Designing a minibinder against a YCII-related protein

An arginine sits on a helix of our target, offering a positive tip to pair with and a long hydrocarbon stem to lean against. What should a binder place around it? The target is a YCII-related domain-containing protein from the Terrabacteria group, and the binder is a helical minibinder of 76 residues.

Target sequence: MALFIVQLRFTDNERRLRVRPKHREYLASLHAAGKLVTAGPWVDDTGALLIYNVADEAELRRLLADDPYTPEDVYEIAELREWRPLFPLSAAGTSSPPSPSSGNAPSPAGQ

Starting binder: SNFEPYFSDEELEEIFRRAKAHVEKKGVSEKNFKIVAEAPIFDYAKEQGKDLKFIARGAGAIAAYLARKIAKELAQ

Backbone model:
């Protein structure tokens, strides 16, 4: 298995926002399948970071081609690189697992 | 075109056929041909047992070439 970072630059916000529910649904399916570690837009909403967990770059490229954003021409790939984390992704304490008793909503998946 | 370190001309011809078919099946506009063409490039390389990290060095240029070639053929 290999970890890849992908950074997107958004190029058409109106079209992107119309397709975004389908895109988020797709990303949620990848996350549930263990193929997407996490994803989210930059704070200024001009792009996004996605972290994929895939067999190799061939699988990554298939997953990008299947993203509902891709046929809508709403992004460019600003960066795509295989990545090796120095520290465990979950141990840094930057986000909490969802807790049914807390009442806090988890962040939505996707951009 | 001469992408010899990555693929022979014969291999590029097969990849082109796959990429064109994939683009046509997806029904995407010309702006998206490159992104869609990258999947067949890596799929073919994997089938042939090529080093995917080495292929990645040239895959973007190959995809751009294939996208332009597909656009020319579909415009005719």
């Amino acid at each position: 298995m290999a970890l890849f970072i992908v950074q997107l630059r958004f190029t058409d916000n109106e079209r992107r926002l119309r397709v975004r529910p389908k895109h988020r649904e797709y990303l949620a399916s990848l996350h549930a399948a263990g193929k997407l570690v996490t994803a989210g837009p930059w704070v200024d909403d001009t792009g996004a970071l996605l972290i994929y967990n895939v067999a190799d770059e061939a699988e990554l490229r298939r997953l990008l081609a299947d993203d509902p954003y891709t046929p809508e021409d709403v992004y460019e790939i600003a960066e795509l690189r295989e990545w090796r984390p120095l520290f465990p992704l979950s141990a840094a304490g930057t986000s909490s697992p969802p807790s049914p008793s807390s009442g806090n909503a988890p962040s939505p998946a996707g951009q | 075109s001469n992408f010899e370190p990555y693929f022979s001309d014969e291999e590029l011809e097969e990849i082109f056929r796959r990429a064109k078919a994939h683009v046509e099946k997806k029904g995407v506009s010309e702006k998206n041909f490159k992104i869609v063409a990258e999947a067949p490039i890596f799929d073919y390389a994997k089938e042939q047992g090529k080093d995917l990290k080495f292929i990645a060095r040239g895959a973007g240029a190959i995809a751009a070439y294939l996208a332009r070639k597909i656009a020319k053929e579909l415009a005719q």

That arginine is the target's Arg61, and the binder's second helix meets it with Glu38, Ala39 and Phe42. Each trial edits the best design so far, which we call the baseline. All structures and binding effects here are computed rather than measured, so they may be mistaken.

What's the verdict on F42D with L52R? Prediction: unfavourable, with much weaker binding. In the baseline, the binder's Phe42 lies against target Glu57, Ala58 and Arg61, while its Leu52, on the third helix, rests on target Asp56. With both made charged, the binder cannot be placed reliably. Lost hydrophobic contact is a plausible cause.

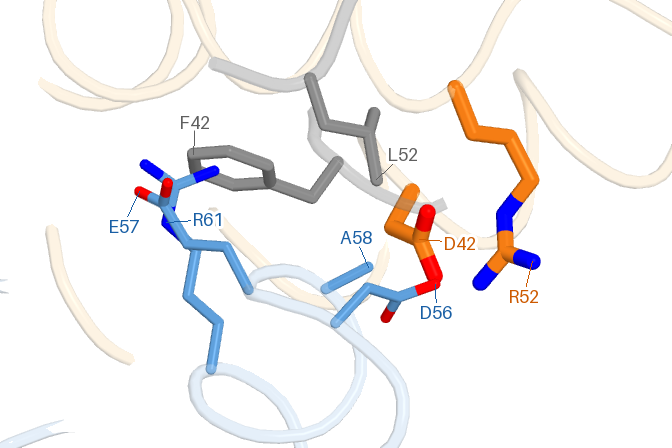
F42D and L52R near target Asp56, Glu57, Ala58 and Arg61, with old side chains gray, new ones orange and target residues blue. Throughout, dashed lines are the polar contacts of just the one model drawn; the discussion ignores those that don't recur across predictions.

Is it true that L52H with A56I would leave binding unaffected? Prediction: no, it would drop sharply. A polar ring replaces the leucine on target Asp56, and a branched side chain replaces binder Ala56, which only grazes target Glu57. No dependable complex emerges, so crowding is just a guess.

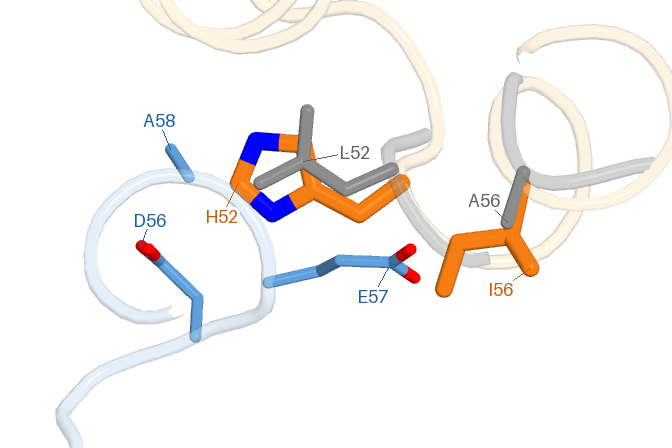
L52H and A56I laid onto the earlier design's pose, beside target Asp56, Glu57 and Ala58.

Estimate whether F42I with L52E improves, impairs or maintains binding. Prediction: it likely impairs binding severely. Isoleucine stays hydrophobic but lacks the broad ring that covers the target helix, and glutamate may be repelled by target Asp56. The binder's position becomes uncertain.

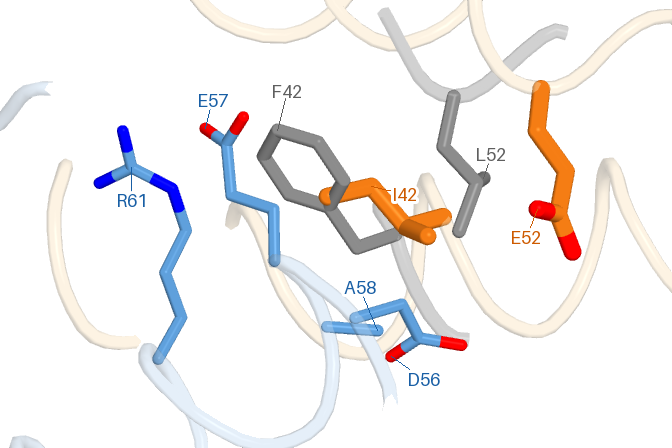
F42I and L52E with target Asp56, Glu57, Ala58 and Arg61.

If we swap in K26L and N32D, does the binder hold on any differently? Prediction: yes, it loses much of its hold. Binder Lys26, on the first helix, forms a salt bridge with target Asp66, and the binder's loop residue Asn32 hydrogen-bonds to the backbone of target Thr70. Leucine has no charge and aspartate cannot donate a hydrogen bond, which may explain why no clear arrangement appears.

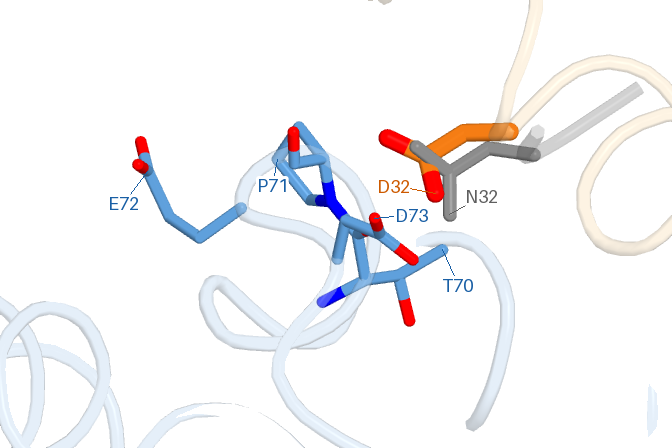
N32D beside target Thr70, Pro71, Glu72 and Asp73.

What's the verdict on D43N with L52T? Prediction: strongly unfavourable for binding. On the binder's second helix, Asp43 gives up the charge that pairs with target Arg62, while threonine offers target Asp56 less surface than leucine does. Either could account for the failure to dock convincingly.

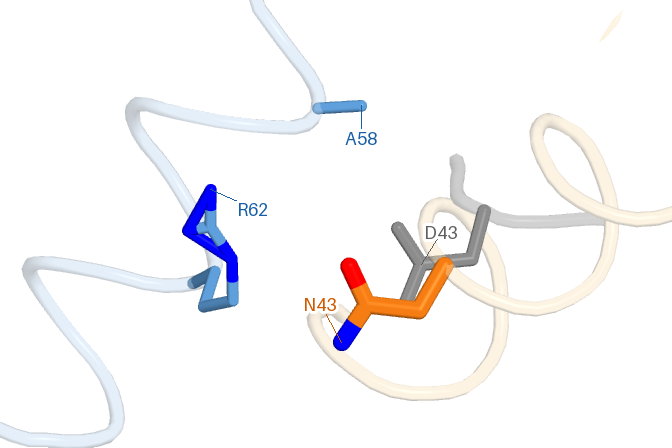
D43N near target Ala58 and Arg62.

Would K31Q with F42V leave binding unaffected? Prediction: no, it would fall steeply. The binder's loop residue Lys31 makes a salt bridge with target Asp73 that glutamine cannot reproduce, and valine is probably too small to cover what Phe42 covers. The new contacts are too uncertain to read.

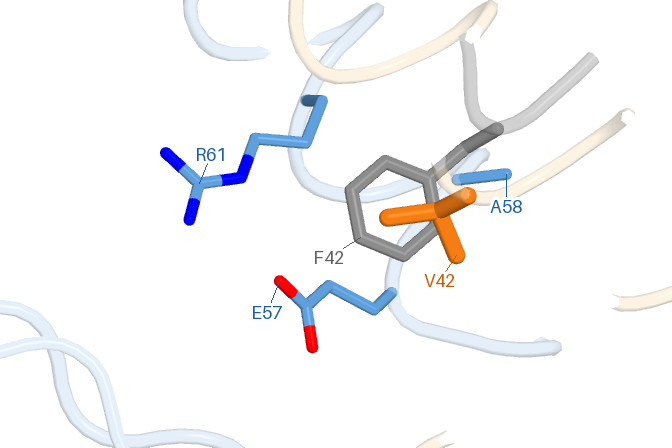
F42V facing target Glu57, Ala58 and Arg61.

Does V36T with F42N improve, impair or maintain binding? Prediction: it likely impairs binding greatly, leaving no settled complex. Binder Val36, on the second helix, merely brushes target Thr70, so suspicion falls on trading the Phe42 ring for a small amide. The paired edits cannot prove that.

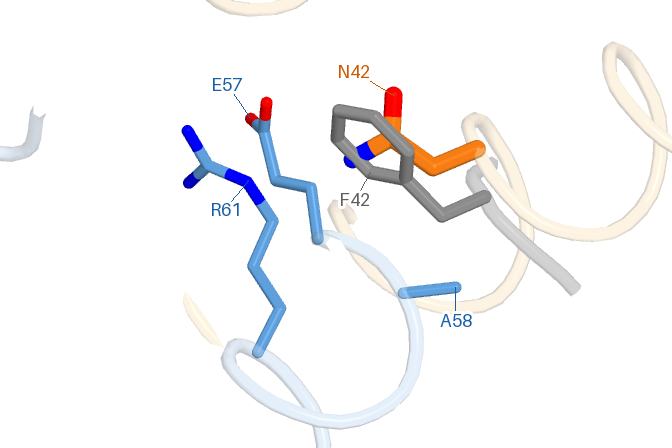
F42N facing target Glu57, Ala58 and Arg61.

With I35H and D43E swapped in, does the binder hold on any differently? Prediction: yes, it holds on better. Binder Ile35, on the second helix, touches target Thr70 and Tyr75; histidine instead meets Leu64, Tyr75 and Ile77 and hydrogen-bonds to Tyr75. The binder's longer Glu43 keeps the salt bridge to target Arg62 and also lies against it. Elsewhere, binder His22 engages target Arg62 and Ala65, while binder Lys26 and Glu38 lose their salt bridges. The credit cannot be divided, and both edits enter the baseline.

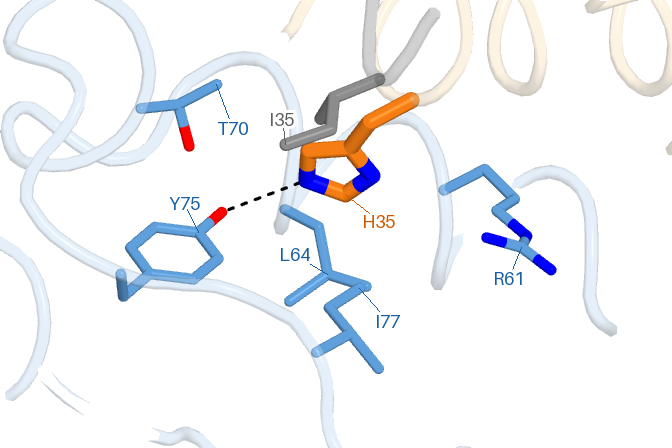
I35H among target Arg61, Leu64, Thr70, Tyr75 and Ile77.

What's the verdict on S29K with H35Y? Prediction: unfavourable, with far weaker binding. The binder's loop residue Ser29 skims target Pro71 and Asp73, whereas lysine presses on Asp73. Tyrosine gives up target Leu64 and the hydrogen bond to Tyr75, reaching Glu76 and the Ile77 backbone instead. Contacts with target Ala58 and Ala65 also slip, perhaps because the binder shifts, although its Glu38 regains the bridge to target Arg61.

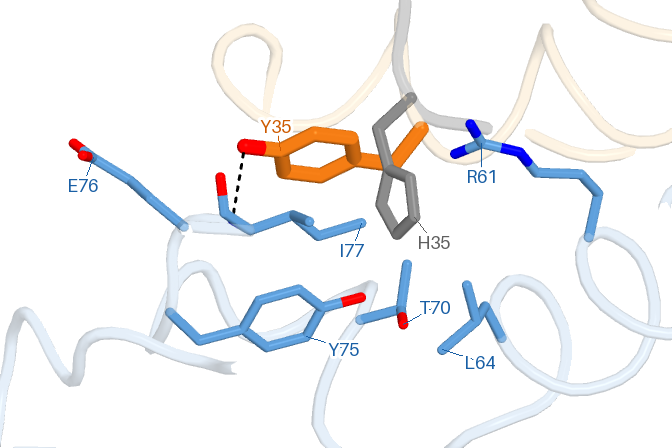
H35Y among target Leu64, Tyr75, Glu76 and Ile77.

Is it true that H22R with K31R would leave binding unaffected? Prediction: no, it would drop a long way. At position 22, on the binder's first helix, arginine trades a hydrogen bond to target Arg62 and contact with Ala65 for a salt bridge to Asp66. Binder Arg31 pairs with target Glu76 as well as Asp73, but binder Ala39 leaves target Arg62. Added salt bridges apparently need not repay lost close contact.

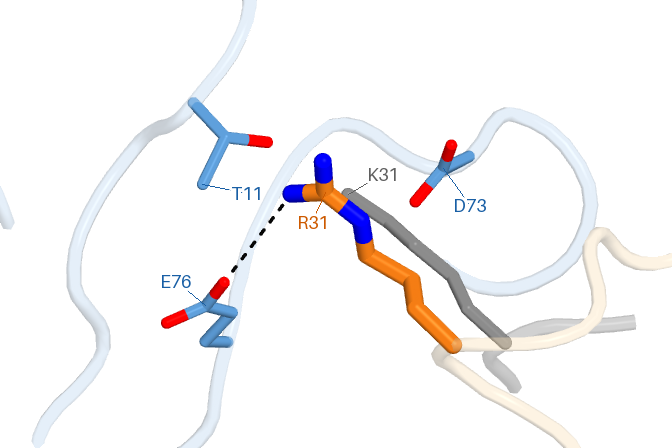
K31R near target Thr11, Asp73 and Glu76.

Estimate what E38W with L52F does to binding. Prediction: it likely impairs binding badly. Binder Glu38 lies along target Arg61, and binder Leu52 against target Asp56. With bulky rings at both positions there is no trustworthy fit, possibly for lack of room.

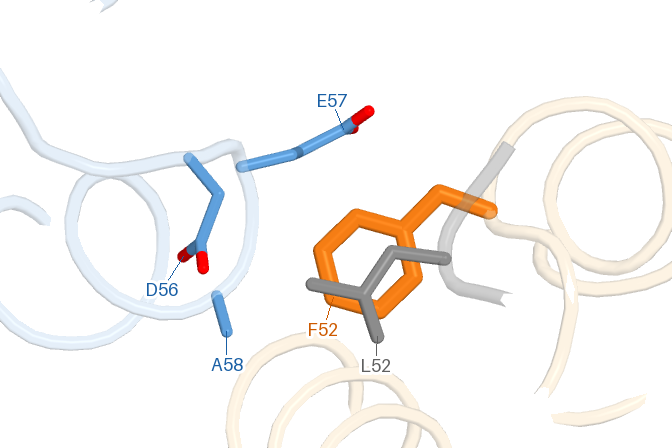
L52F beside target Asp56, Glu57 and Ala58.

If we swap in R18L and H35I, does the grip change? Prediction: yes, it loosens. Position 18, on the binder's first helix, makes no lasting target contact before or after. Isoleucine still touches target Tyr75 but loses the hydrogen bond, along with Leu64 and Ile77. Binder His22 and Ala39 let go of target Arg62, and the returning salt bridges of binder Lys26 and Glu38 seem not to compensate.

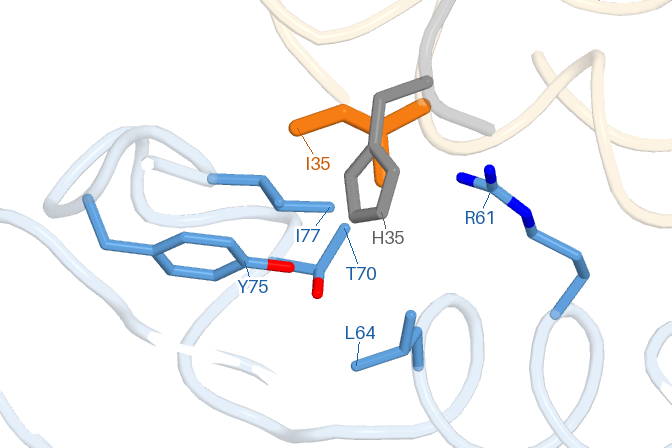
H35I among target Arg61, Leu64, Thr70, Tyr75 and Ile77.

What's the verdict on A39D with A71E? Prediction: unfavourable, with much weaker binding and no reliable placement. Binder Ala39 nestles against target Arg61 and Arg62. An acid looks attractive there, but the space may admit only something small. Binder Ala71, on the third helix, has no regular target contact, though its edit could affect the fold.

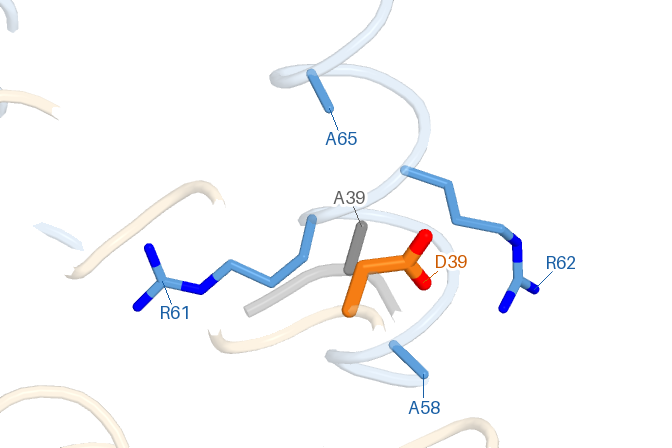
A39D near target Ala58, Arg61, Arg62 and Ala65.

Would S29R with K31R leave binding as it is? Prediction: no, it would drop. Both arginines pair with target Asp73, but binder Arg29 also approaches the positive target Arg15, and binder Glu38 nears the negative target Glu57. Those repulsions, and the departure of binder His22 and Ala39 from target Arg62, may outweigh new contacts by binder Lys26.

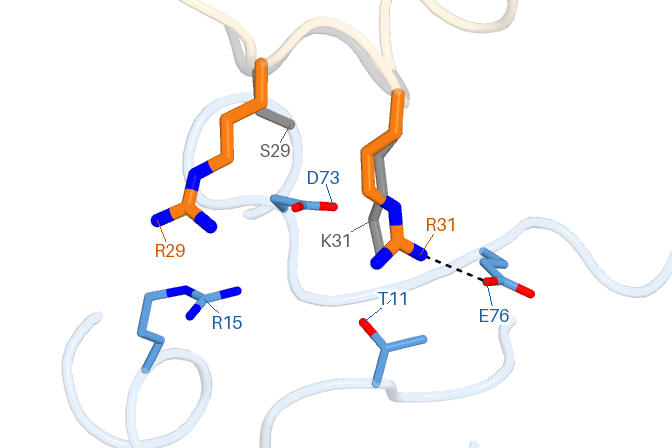
K31R and S29R with target Thr11, Arg15, Asp73 and Glu76.

Estimate whether S29K with K46I improves, impairs or maintains binding. Prediction: it likely impairs binding severely. Binder Lys46, on the second helix, lies across target Asp56 and Ala58 and forms a salt bridge with the aspartate. Isoleucine cannot supply that charge, and the complex becomes ill defined. S29K also belongs to an earlier losing pair, so it may share the blame.

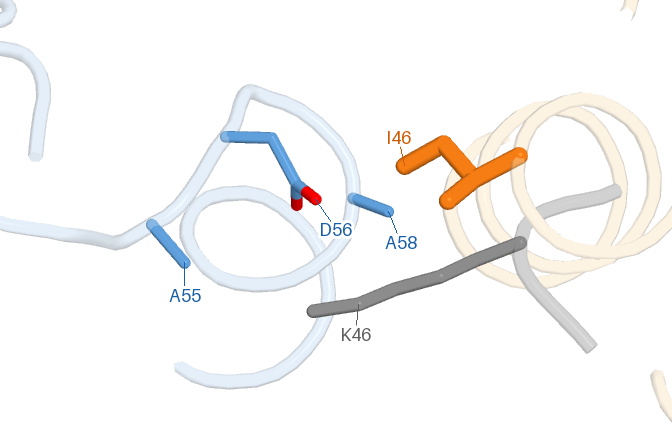
K46I beside target Ala55, Asp56 and Ala58.

If we swap in H35L and F42A, does the binder hold on any differently? Prediction: yes, far more weakly. Leucine cannot make histidine's hydrogen bond to target Tyr75, and alanine removes the ring that meets target Glu57, Ala58 and Arg61. No credible docking remains to show which matters more.

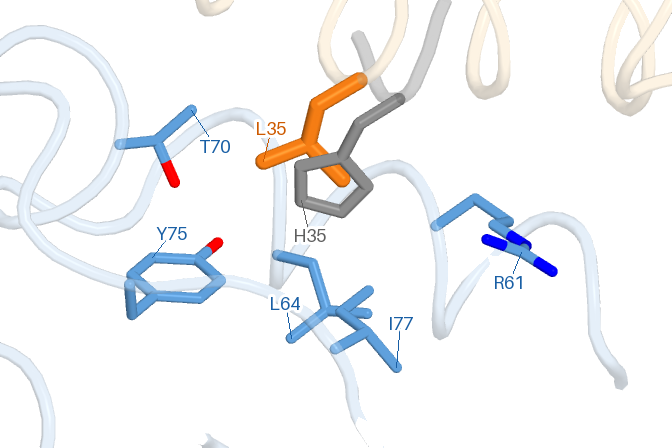
H35L among target Arg61, Leu64, Thr70, Tyr75 and Ile77.

What's the verdict on H35I with A56R? Prediction: favourable, and binding improves greatly. Where binder Ala56 hardly reaches target Glu57, arginine lies against it and forms salt bridges with Glu57 and Glu82. Binder Ile35 gives up the hydrogen bond but contacts target Thr70, Tyr75 and Ile77. Binder Ser29 gains a backbone hydrogen bond with target Pro71, and binder Lys31 a bridge to target Glu76. Since H35I loses when paired with R18L, the arginine is the likelier cause, though it is not tested alone. Both edits join the baseline.

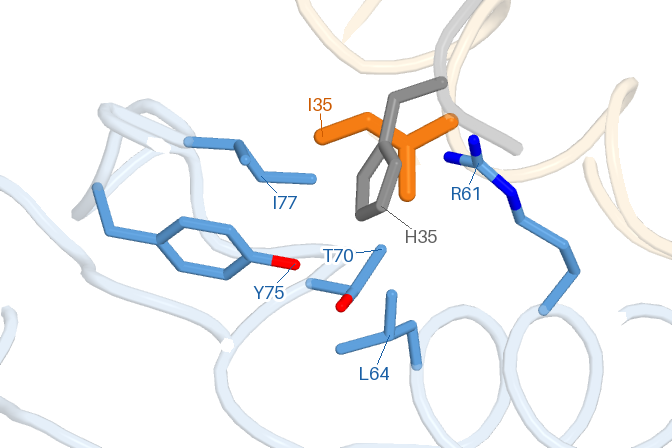
H35I with target Arg61, Leu64, Thr70, Tyr75 and Ile77.

Is it true that V28A with K46L would leave binding unaffected? Prediction: no, it would fall sharply. The binder's loop residue Val28 rests on target Pro71, which alanine scarcely reaches. Leucine forfeits the salt bridge to target Asp56 and only grazes that patch, and binder Lys31 loses its bridge to target Asp73. Both ends of the interface seem to loosen.

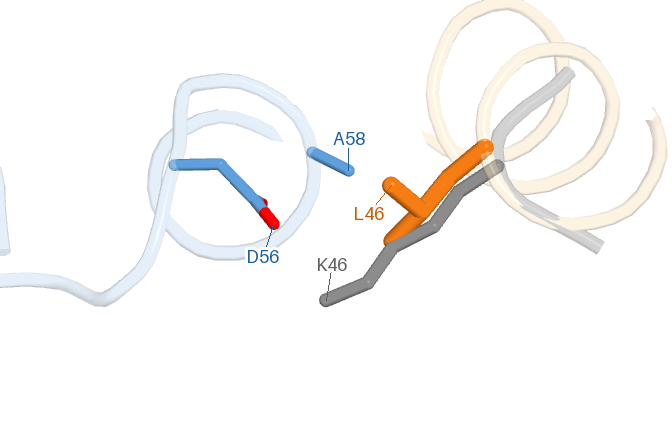
K46L beside target Asp56 and Ala58.

Does E38I with R56E improve, impair or maintain binding? Prediction: it likely impairs binding greatly. In this baseline binder Glu38 pairs with target Arg61, which isoleucine cannot do. R56E sets an acid opposite target Glu57 and Glu82, presumably turning attraction into repulsion, and the binder finds no definite position.

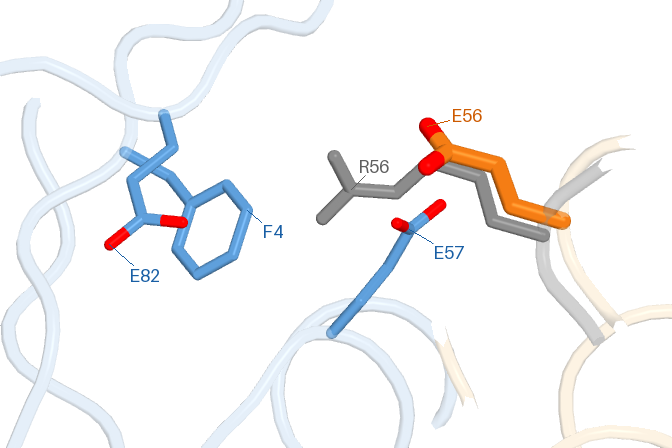
R56E near target Phe4, Glu57 and Glu82.

The best design overall therefore carries D43E and A56R, with position 35 back at its original isoleucine. It is predicted to bind far better than the start, and its interface is modelled with confidence.

Final binder: SNFEPYFSDEELEEIFRRAKAHVEKKGVSEKNFKIVAEAPIFEYAKEQGKDLKFIRRGAGAIAAYLARKIAKELAQ

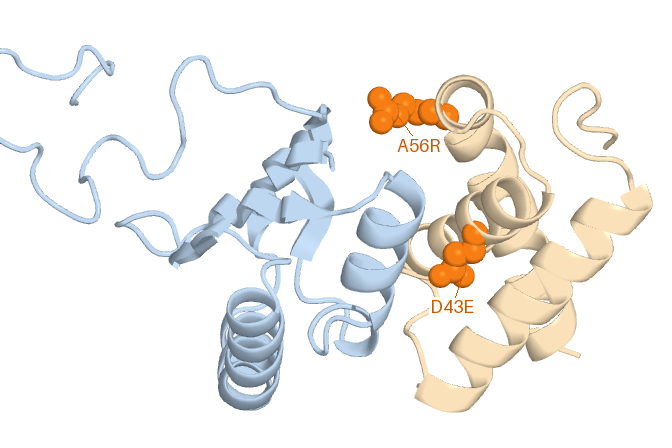
The whole final complex, with the target pale blue, the binder pale orange and the side chains changed by D43E and A56R as orange spheres.

So what does this target want? Because the edits come in pairs, each preference is an inference. At the centre, the predictions favour the binder's aromatic Phe42 and small Ala39 against the target helix, with binder Glu38 and Glu43 answering target Arg61 and Arg62. Beside target Tyr75 and Ile77, binder position 35 takes isoleucine or histidine, depending on the rest of the design.

Around that centre, they favour positive side chains facing the target's acids: binder Arg56 for Glu57 and Glu82, binder Lys46 for Asp56, and binder Lys31 for Asp73 and Glu76. They also favour keeping the binder's hydrophobic Val28 and Leu52 and its hydrogen-bonding His22 and Asn32. They count against removing the ring at binder position 42, putting acids at 39, 52 or 56, making 46 hydrophobic, and placing a long positive side chain at 29, near target Arg15. A new salt bridge looks most useful when the close contacts elsewhere survive it.